Biochemist: The target is a WYL domain-containing protein from Parabacteroides sp. TM07-1AC, possibly just one domain of it: MYRLRSRQRSNRLHILLDAIDKGRTVCFNYTSYYAKEKTYNIEVIPCFVRLFEHRWYLICEYPDHSQIRVLALEQMENLIYRRADASSIP

The starting binder is a nanobody: QVQLQESGGGLVQPGGSLRLSCAASGFTVYTANMRWYRQAPGEEREFVAFIYAYEDSTNYADSVKGRFTISRDNGKNTLYLQMNSLKPEDTAVYFCVANVPGRLSSWGQGTQVTVSS

Predicted structure:
């Protein structure tokens, strides 16, 4: 169980770092501990990641908001790249 | 250093057109997620248009769909907003916004668009 959660965290970190490097947006479901609510299929522009008190956080922006958001990687589910058009990625 | 310089704003009559430009330096516009926002007096900033990095995919606020077109010229490293069928409700300061990989978004200083008789 612990090993599976660690591997899931490593996968999310890898996807986010790669998306940041390539300027890609990402989509995922997100559960807020505070609100005890789950938001589905949110799209964000990932800016950078930060380790704080042993948890990884994504500093990001929504495409249609001007506010910076800080989202915990452990609360993300089904993290994927946004589906790209036919254009090549260099 | 990332720099964004908007231009092309001005006074126009309802039904008119304007083309805003955003000249970029310090990064390549093709490699950044580029956006236009606007802010009318006393209101919060409002999303207008988005063009994805490395793609020609775009997204628009419902209030401007079919009237506004975001585009870029990679040879001139410039982002554009073509605004047609302008309405008084489009009156605002328009901001160019760039998300360069690994950074928070950078904002231009804005250009005023006024739609009035």
């Amino acid at each position: 169980m612990y090993r599976l959660r660690s591997r899931q965290r490593s996968n999310r970190l890898h996807i986010l770092l790669d998306a940041i490097d390539k300027g890609r947006t990402v989509c995922f479901n997100y559960t807020s501990y505070y609100a005890k609510e789950k938001t589905y299929n949110i799209e964000v522009i990932p800016c950078f990641v930060r380790l704080f008190e042993h948890r990884w956080y994504l500093i990001c922006e929504y495409p249609d908001h001007s506010q910076i958001r800080v989202l915990a990687l452990e609360q993300m589910e089904n993290l994927i790249y946004r589906r790209a058009d036919a254009s090549s990625i260099p | 250093q990332v720099q964004l310089q908007e231009s092309g704003g001005g006074l126009v009559q309802p039904g008119g057109s304007l083309r805003l430009s955003c000249a970029a330096s310090g990064f390549t516009v093709y490699t950044a997620n580029m956006r236009w926002y606007r802010q009318a007096p006393g209101e919060e900033r409002e999303f207008v248009a988005f063009i994805y990095a490395y793609e020609d995919s775009t997204n628009y606020a419902d209030s401007v769909k079919g009237r506004f077109t975001i585009s870029r010229d990679n040879g001139k490293n410039t982002l554009y907003l073509q605004m047609n069928s302008l309405k008084p409700e489009d009156t605002a300061v328009y901001f160019c916004v760039a998300n360069v990989p690994g950074r928070l978004s950078s904002w231009g200083q804005g250009t005023q668009v006024t739609v009035s008789s």

Where do they meet?

Structural biologist: On the target's strands around E43, I45, F48 and E61, and on loops bearing G23, Y62 to S66, and R82. The nanobody uses its CDR loops and framework residues such as Y37 and F47. Numbering is sequential along each chain, not by an antibody scheme. All structures and binding effects here are computed predictions rather than measurements. Each round is compared with the baseline, the best design so far.

Biochemist: What does the binder's Y54->G do, in CDR2?

Structural biologist: It is predicted to strengthen binding and joins the baseline. The tyrosine lies against the target's K22, whereas glycine makes no lasting contact. Contacts alone don't explain the gain; perhaps glycine lets the loop bend more comfortably.

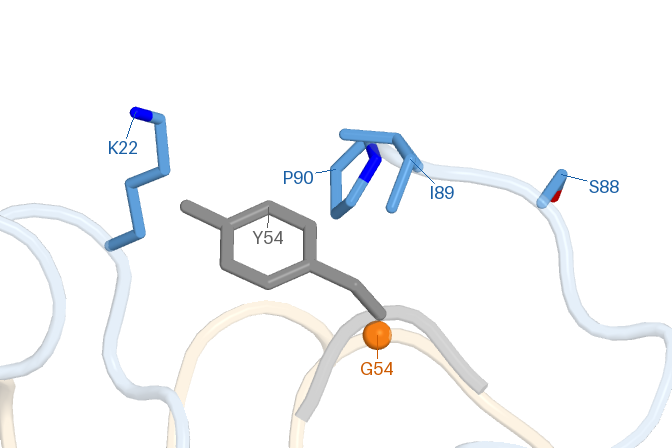
Y54->G near the target's K22 and S88 to P90, with the old side chain gray, the new residue orange and the target blue. The close-ups each come from a single predicted structure, whose polar contacts are dashed; a bond that most other predictions lack is treated as absent in the text.

Biochemist: What about N33->L in CDR1, F50->I in CDR2 and P101->H in CDR3?

Structural biologist: The trio is superior by the score, and all are carried forward. Binder position 33 trades a hydrogen bond to the target's G23 backbone for hydrophobic packing on I45. Position 50 releases the target's I45 but keeps P63, and 101 shifts from G23 to D21. Leucine suits a greasy neighbour, though this round cannot apportion credit.

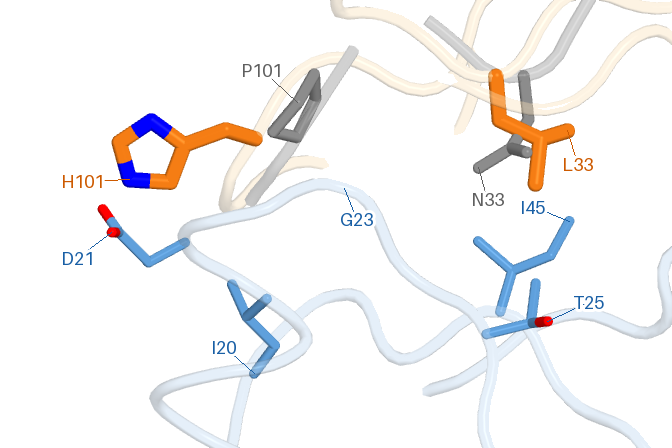
P101->H and N33->L beside the target's D21, G23 and I45.

Biochemist: And L33->I with E55->T in CDR2?

Structural biologist: That is predicted to weaken binding greatly, and no reliable complex emerges. Threonine cannot replace the binder's E55 salt bridge to the target's R82, and isoleucine, branching nearer the backbone, may fit the target's I45 differently from leucine. Either could be responsible.

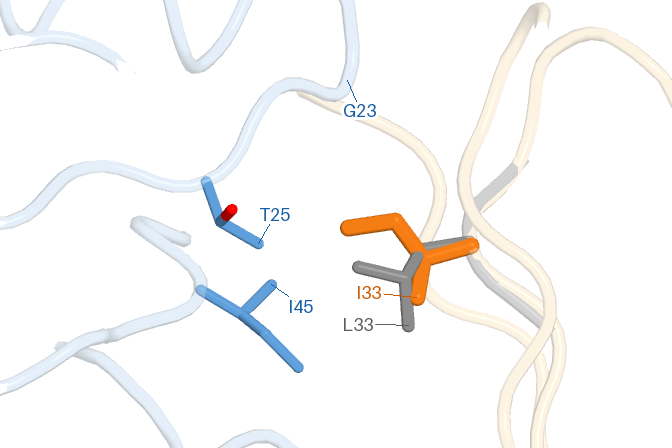
L33->I overlaid on the earlier pose, near the target's G23, T25 and I45.

Biochemist: Suppose CDR3 takes R103->L and L104->R.

Structural biologist: The swap is far inferior by the score. Binder position 103 only grazes the target's C47 either way. L104, however, nestles against the target's C47, F48 and I68, and arginine loses F48. A charge in that hydrophobic patch is the likelier problem.

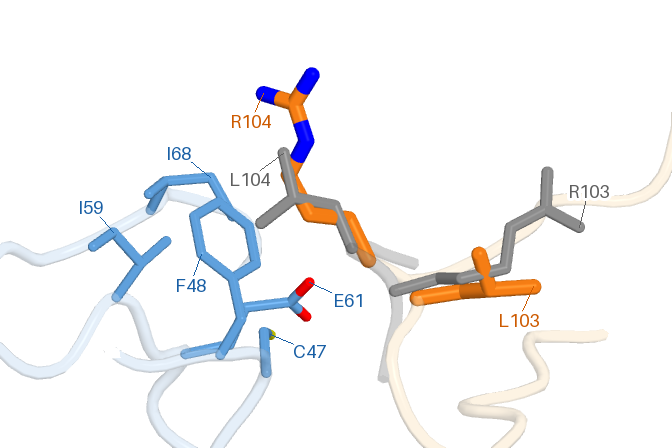
L104->R and R103->L near the target's C47, F48 and I68.

Biochemist: How do R35->V in CDR1, I50->L and Y52->A in CDR2 fare?

Structural biologist: Predicted binding weakens sharply, with no dependable placement. The binder's R35 forms a salt bridge with the target's E61 and hydrogen bonds to the Y62 and P63 backbone. The binder's Y52 rests on the target's T25, E43 and R82 and hydrogen-bonds to E43. Small nonpolar side chains cannot supply those bonds, though their separate costs are unknown.

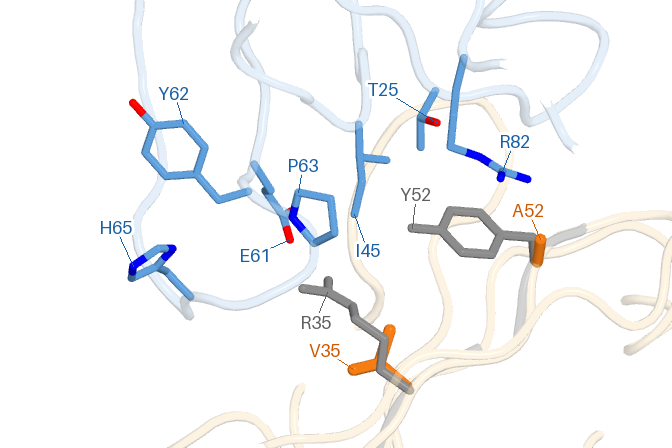
R35->V and Y52->A overlaid on the earlier pose, near the target's T25, E61, P63 and R82.

Biochemist: What of I50->T, E55->L and R103->K?

Structural biologist: By the score they are much inferior, and the binding position is uncertain. Leucine removes the charge paired with the target's R82, and threonine offers P63 less hydrophobic surface. Lysine keeps the charge at a peripheral binder position, so it seems the least suspect.

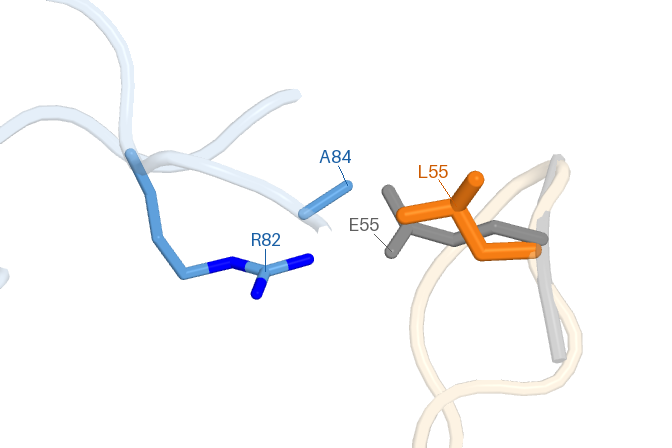
E55->L overlaid on the earlier pose, beside the target's R82 and A84.

Biochemist: And L33->N with S105->T in CDR3?

Structural biologist: Binding is predicted to weaken substantially, without a trustworthy pose. Asparagine gives up leucine's hydrophobic contact with the target's I45, but the starting design docks with it. That casts suspicion on the binder's S105, which hydrogen-bonds to the target's E61 through both backbone and side chain. An added methyl might disturb that geometry.

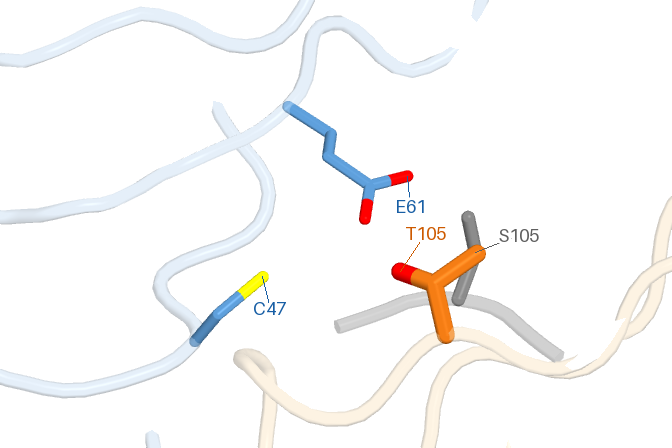
S105->T overlaid on the earlier pose, beside the target's C47 and E61.

Biochemist: What happens with I50->L, E55->D and S105->H?

Structural biologist: This set is far inferior by the score. Aspartate retains the salt bridge to the target's R82, but leucine scarcely reaches P63. Histidine still bonds to the target's E61, yet the backbone bond is gone. The binder's R35 also loses its bond to Y62 and packing on P63, suggesting a loosened hold on that target loop.

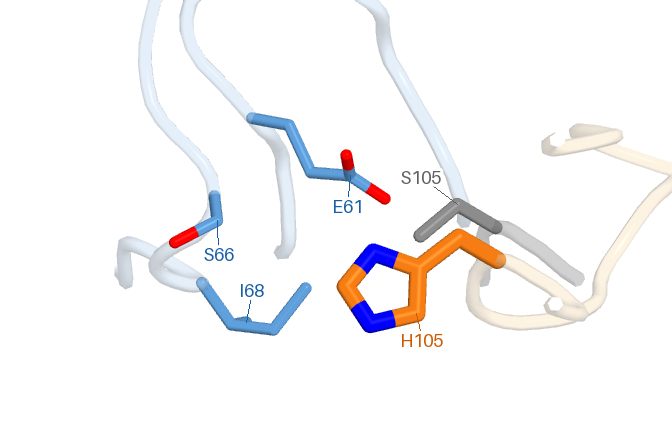
S105->H beside the target's E61, S66 and I68.

Biochemist: How about L33->F, E55->D and H101->P?

Structural biologist: They are predicted to weaken binding. Phenylalanine spreads over the target's G23, R24, T25 and I45, while proline leaves D21 and only brushes I20 and G23. The shorter aspartate misses the target's R82 this time, which may contribute.

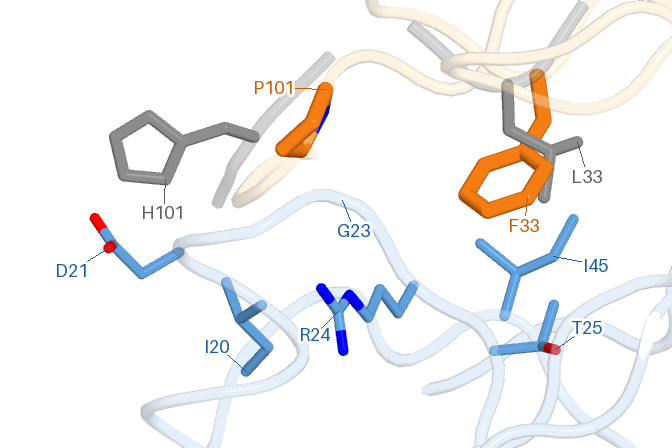
L33->F and H101->P near the target's D21, G23, T25 and I45.

Biochemist: Take R35->K and Y52->T, with G102->E in CDR3.

Structural biologist: The score rates that far inferior, and no convincing complex forms. Lysine keeps the charge facing the target's E61 but lacks arginine's branched array of hydrogen-bond donors, and threonine lacks tyrosine's reach toward E43. Glutamate adds bulk and charge where glycine skims the target's I20, C47 and F48. Any of these could hurt.

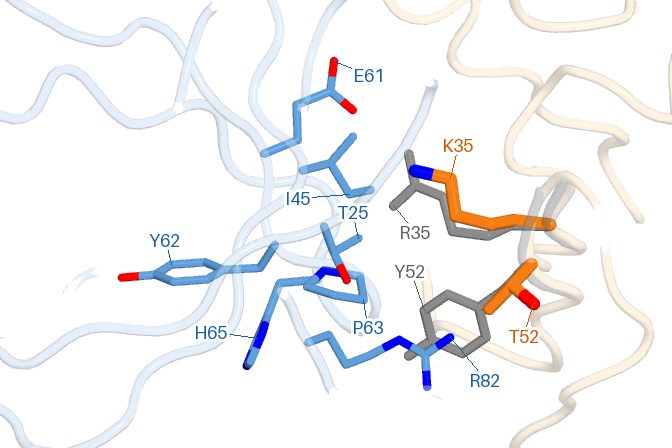
Y52->T and R35->K overlaid on the earlier pose, near the target's T25, E61, P63 and R82.

Biochemist: What if L33->F and H101->P come with S57->G in CDR2?

Structural biologist: Weaker binding is predicted. Positions 33 and 101 behave as in round nine, and glycine drops the serine's hydrogen bond to the target's A84 backbone. The binder's E55, though unchanged, loses its bridge to R82. In both rounds the binder's R35 gains a bond to the target's H65 backbone but stops packing on P63, so the shared pair may shift the fit.

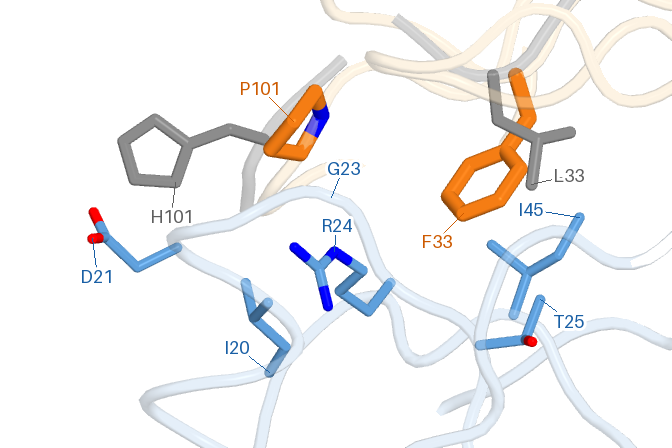
L33->F and H101->P beside the target's I20, G23, R24 and I45.

Biochemist: And Y52->L with G102->K?

Structural biologist: That pair is inferior by the score, and the nanobody docks differently. Position 52 leaves the target's T25, E43 and R82 for R9, S10 and L13, while the lysine lands near the target's R50, a like charge. The new contacts seem a poor exchange.

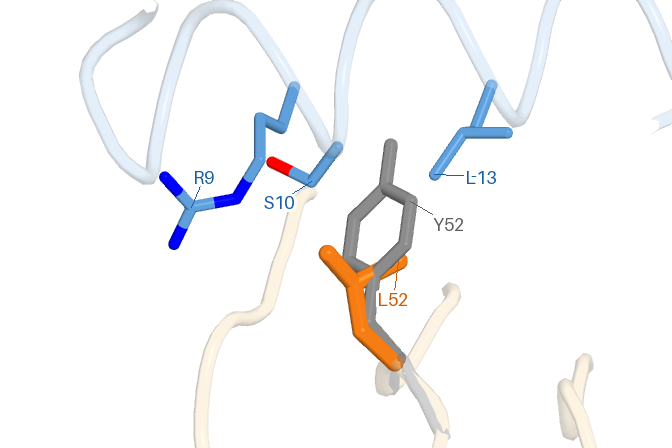
Y52->L with the old binder overlaid on the new pose, near the target's R9, S10 and L13.

Biochemist: What does L33->F do alone?

Structural biologist: Predicted binding is essentially unchanged, so the baseline keeps leucine. The ring retains the target's I45 and adds G23, R24 and T25, but the binder's H101 loses D21. There is apparently room for a larger hydrophobic residue, without a net benefit.

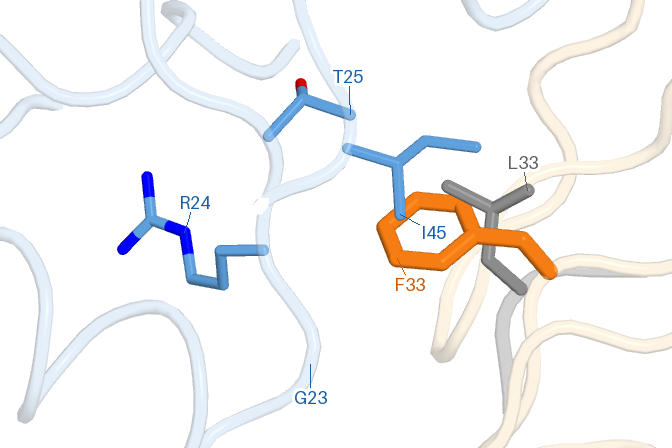
L33->F against the target's G23, R24, T25 and I45.

Biochemist: Consider I50->V, E55->Q and L104->R.

Structural biologist: They are predicted to weaken binding severely and leave the pose unresolved. Valine offers less to the target's P63, glutamine has no charge for R82, and arginine again faces the hydrophobic patch at F48. That echoes round four without isolating a cause.

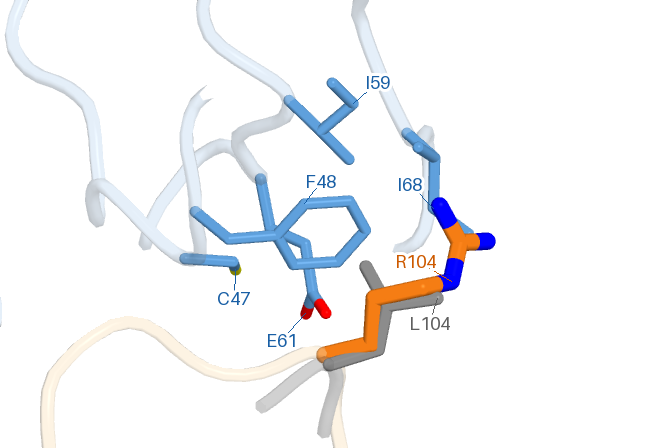
L104->R overlaid on the earlier pose, near the target's C47, F48 and I68.

Biochemist: What about E55->D with R103->S?

Structural biologist: The score is about level, and the baseline stands. Aspartate keeps the bridge to the target's R82, which also gains a hydrogen bond from the binder's S57. Serine 103 lightly touches the target's C47 and F48. Either acid can evidently serve at 55, and the binder's R103 looks dispensable.

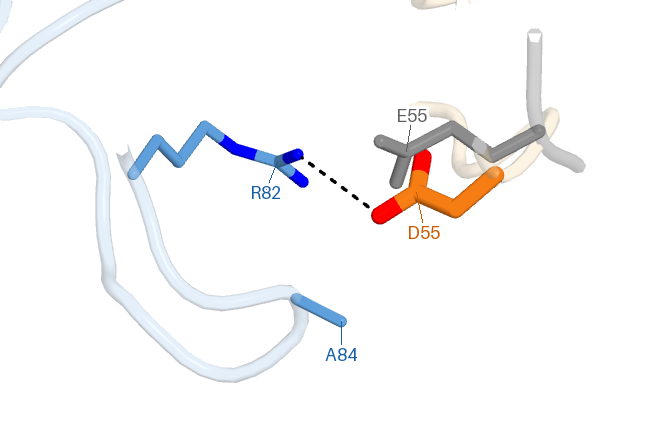
E55->D beside the target's R82 and A84.

Biochemist: And N99->G alone, in CDR3?

Structural biologist: It is far inferior by the score, with no credible docking. Asparagine sits against the target's I45. Glycine removes that contact and may also leave CDR3 too flexible to hold its shape.

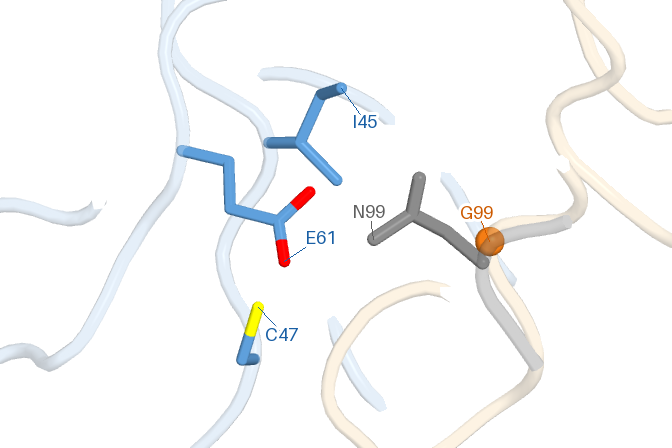
N99->G near the target's I45, C47 and E61.

Biochemist: What does Y52->F do?

Structural biologist: It is predicted to weaken binding drastically, and the pose becomes unreliable. The ring that lies on the target's T25, E43 and R82 remains, and only the hydroxyl goes. I infer that its hydrogen bond to E43 is important.

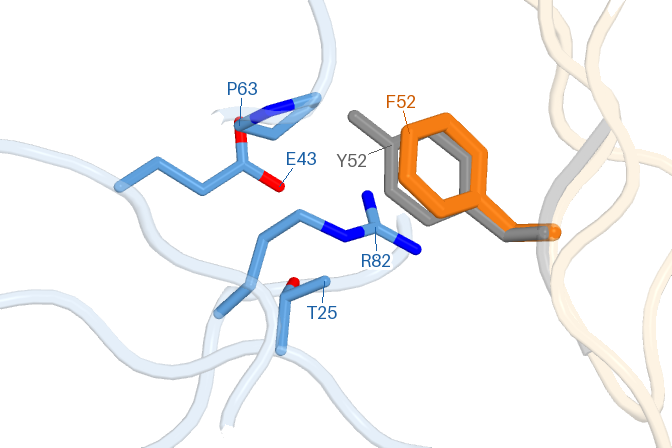
Y52->F overlaid on the earlier pose, near the target's T25, E43 and R82.

Biochemist: How do L33->I, N99->Q and S105->Y come out?

Structural biologist: Far inferior by the score, lacking a well-defined complex. Both binder residues touching the target's I45 change shape, and a bulky ring replaces the serine at E61. Crowding is plausible, but the effects cannot be separated.

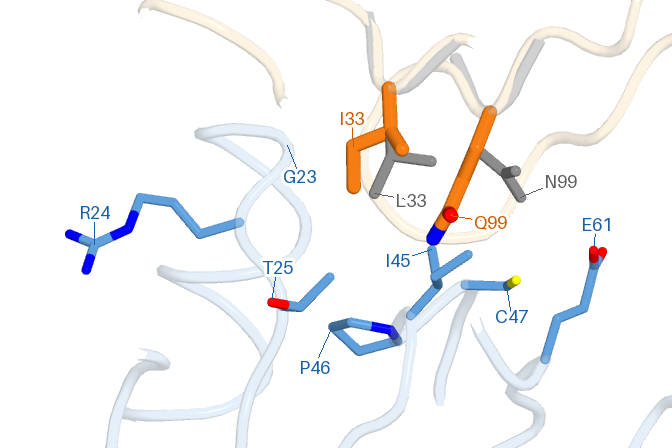
L33->I and N99->Q overlaid on the earlier pose, near the target's G23, I45 and E61.

Biochemist: And I50->F with H101->P?

Structural biologist: This pair is predicted to strengthen binding and becomes the baseline. Phenylalanine takes over the contact with the target's P63, proline settles on G23 in place of histidine on D21, and the binder's R35 gains a bond to the H65 backbone. Aromatic rings often stack well on proline, although neither substitution is isolated. Both restore starting residues, leaving N33->L as the only difference from round one's design, so the gain since then belongs to it.

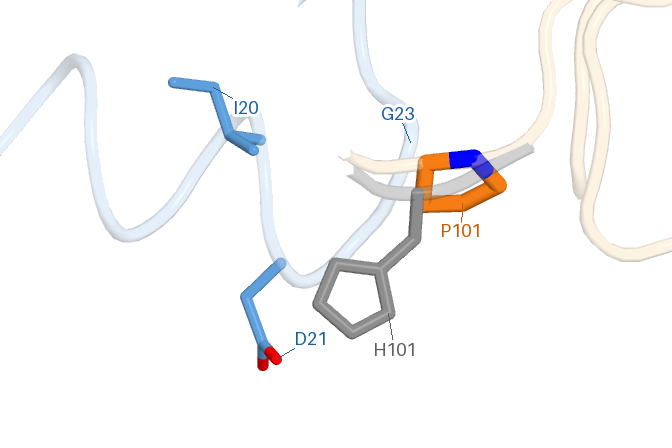
H101->P beside the target's I20, D21 and G23.

Biochemist: Which design is best overall?

Structural biologist: That one, carrying just N33->L and Y54->G. It is far superior to the start by the score, with a confidently predicted interface: QVQLQESGGGLVQPGGSLRLSCAASGFTVYTALMRWYRQAPGEEREFVAFIYAGEDSTNYADSVKGRFTISRDNGKNTLYLQMNSLKPEDTAVYFCVANVPGRLSSWGQGTQVTVSS

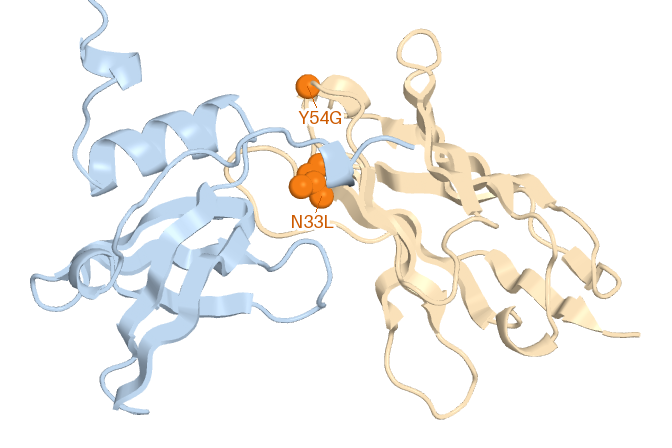
The final complex, target pale blue and binder pale orange, with side chains differing from the start as orange spheres.

Biochemist: So what does this target want from a binder?

Structural biologist: The predictions favor polar anchors beside hydrophobic packing. The target's E61 is met by the binder's R35, S105 and, in the final model, a hydrogen bond from N99. R35 and framework Y37 also bond to the backbone of the target's Y62 to H65 loop. The target's E43 calls for tyrosine at binder position 52, and R82 for an acid at 55.

For packing, the models favor the binder's L33 and N99 on the target's I45, F50 on P63, P101 on G23, and L104 on C47, F48 and I68. Glycine is preferred over tyrosine at 54, while 103 appears tolerant.

The clearest things to avoid are losing the hydroxyl at binder position 52 or the side chain at 99. Replacing R35, neutralizing 55, putting charge at 102 or 104, and enlarging 105 also look unfavorable, though that evidence comes only from combined substitutions.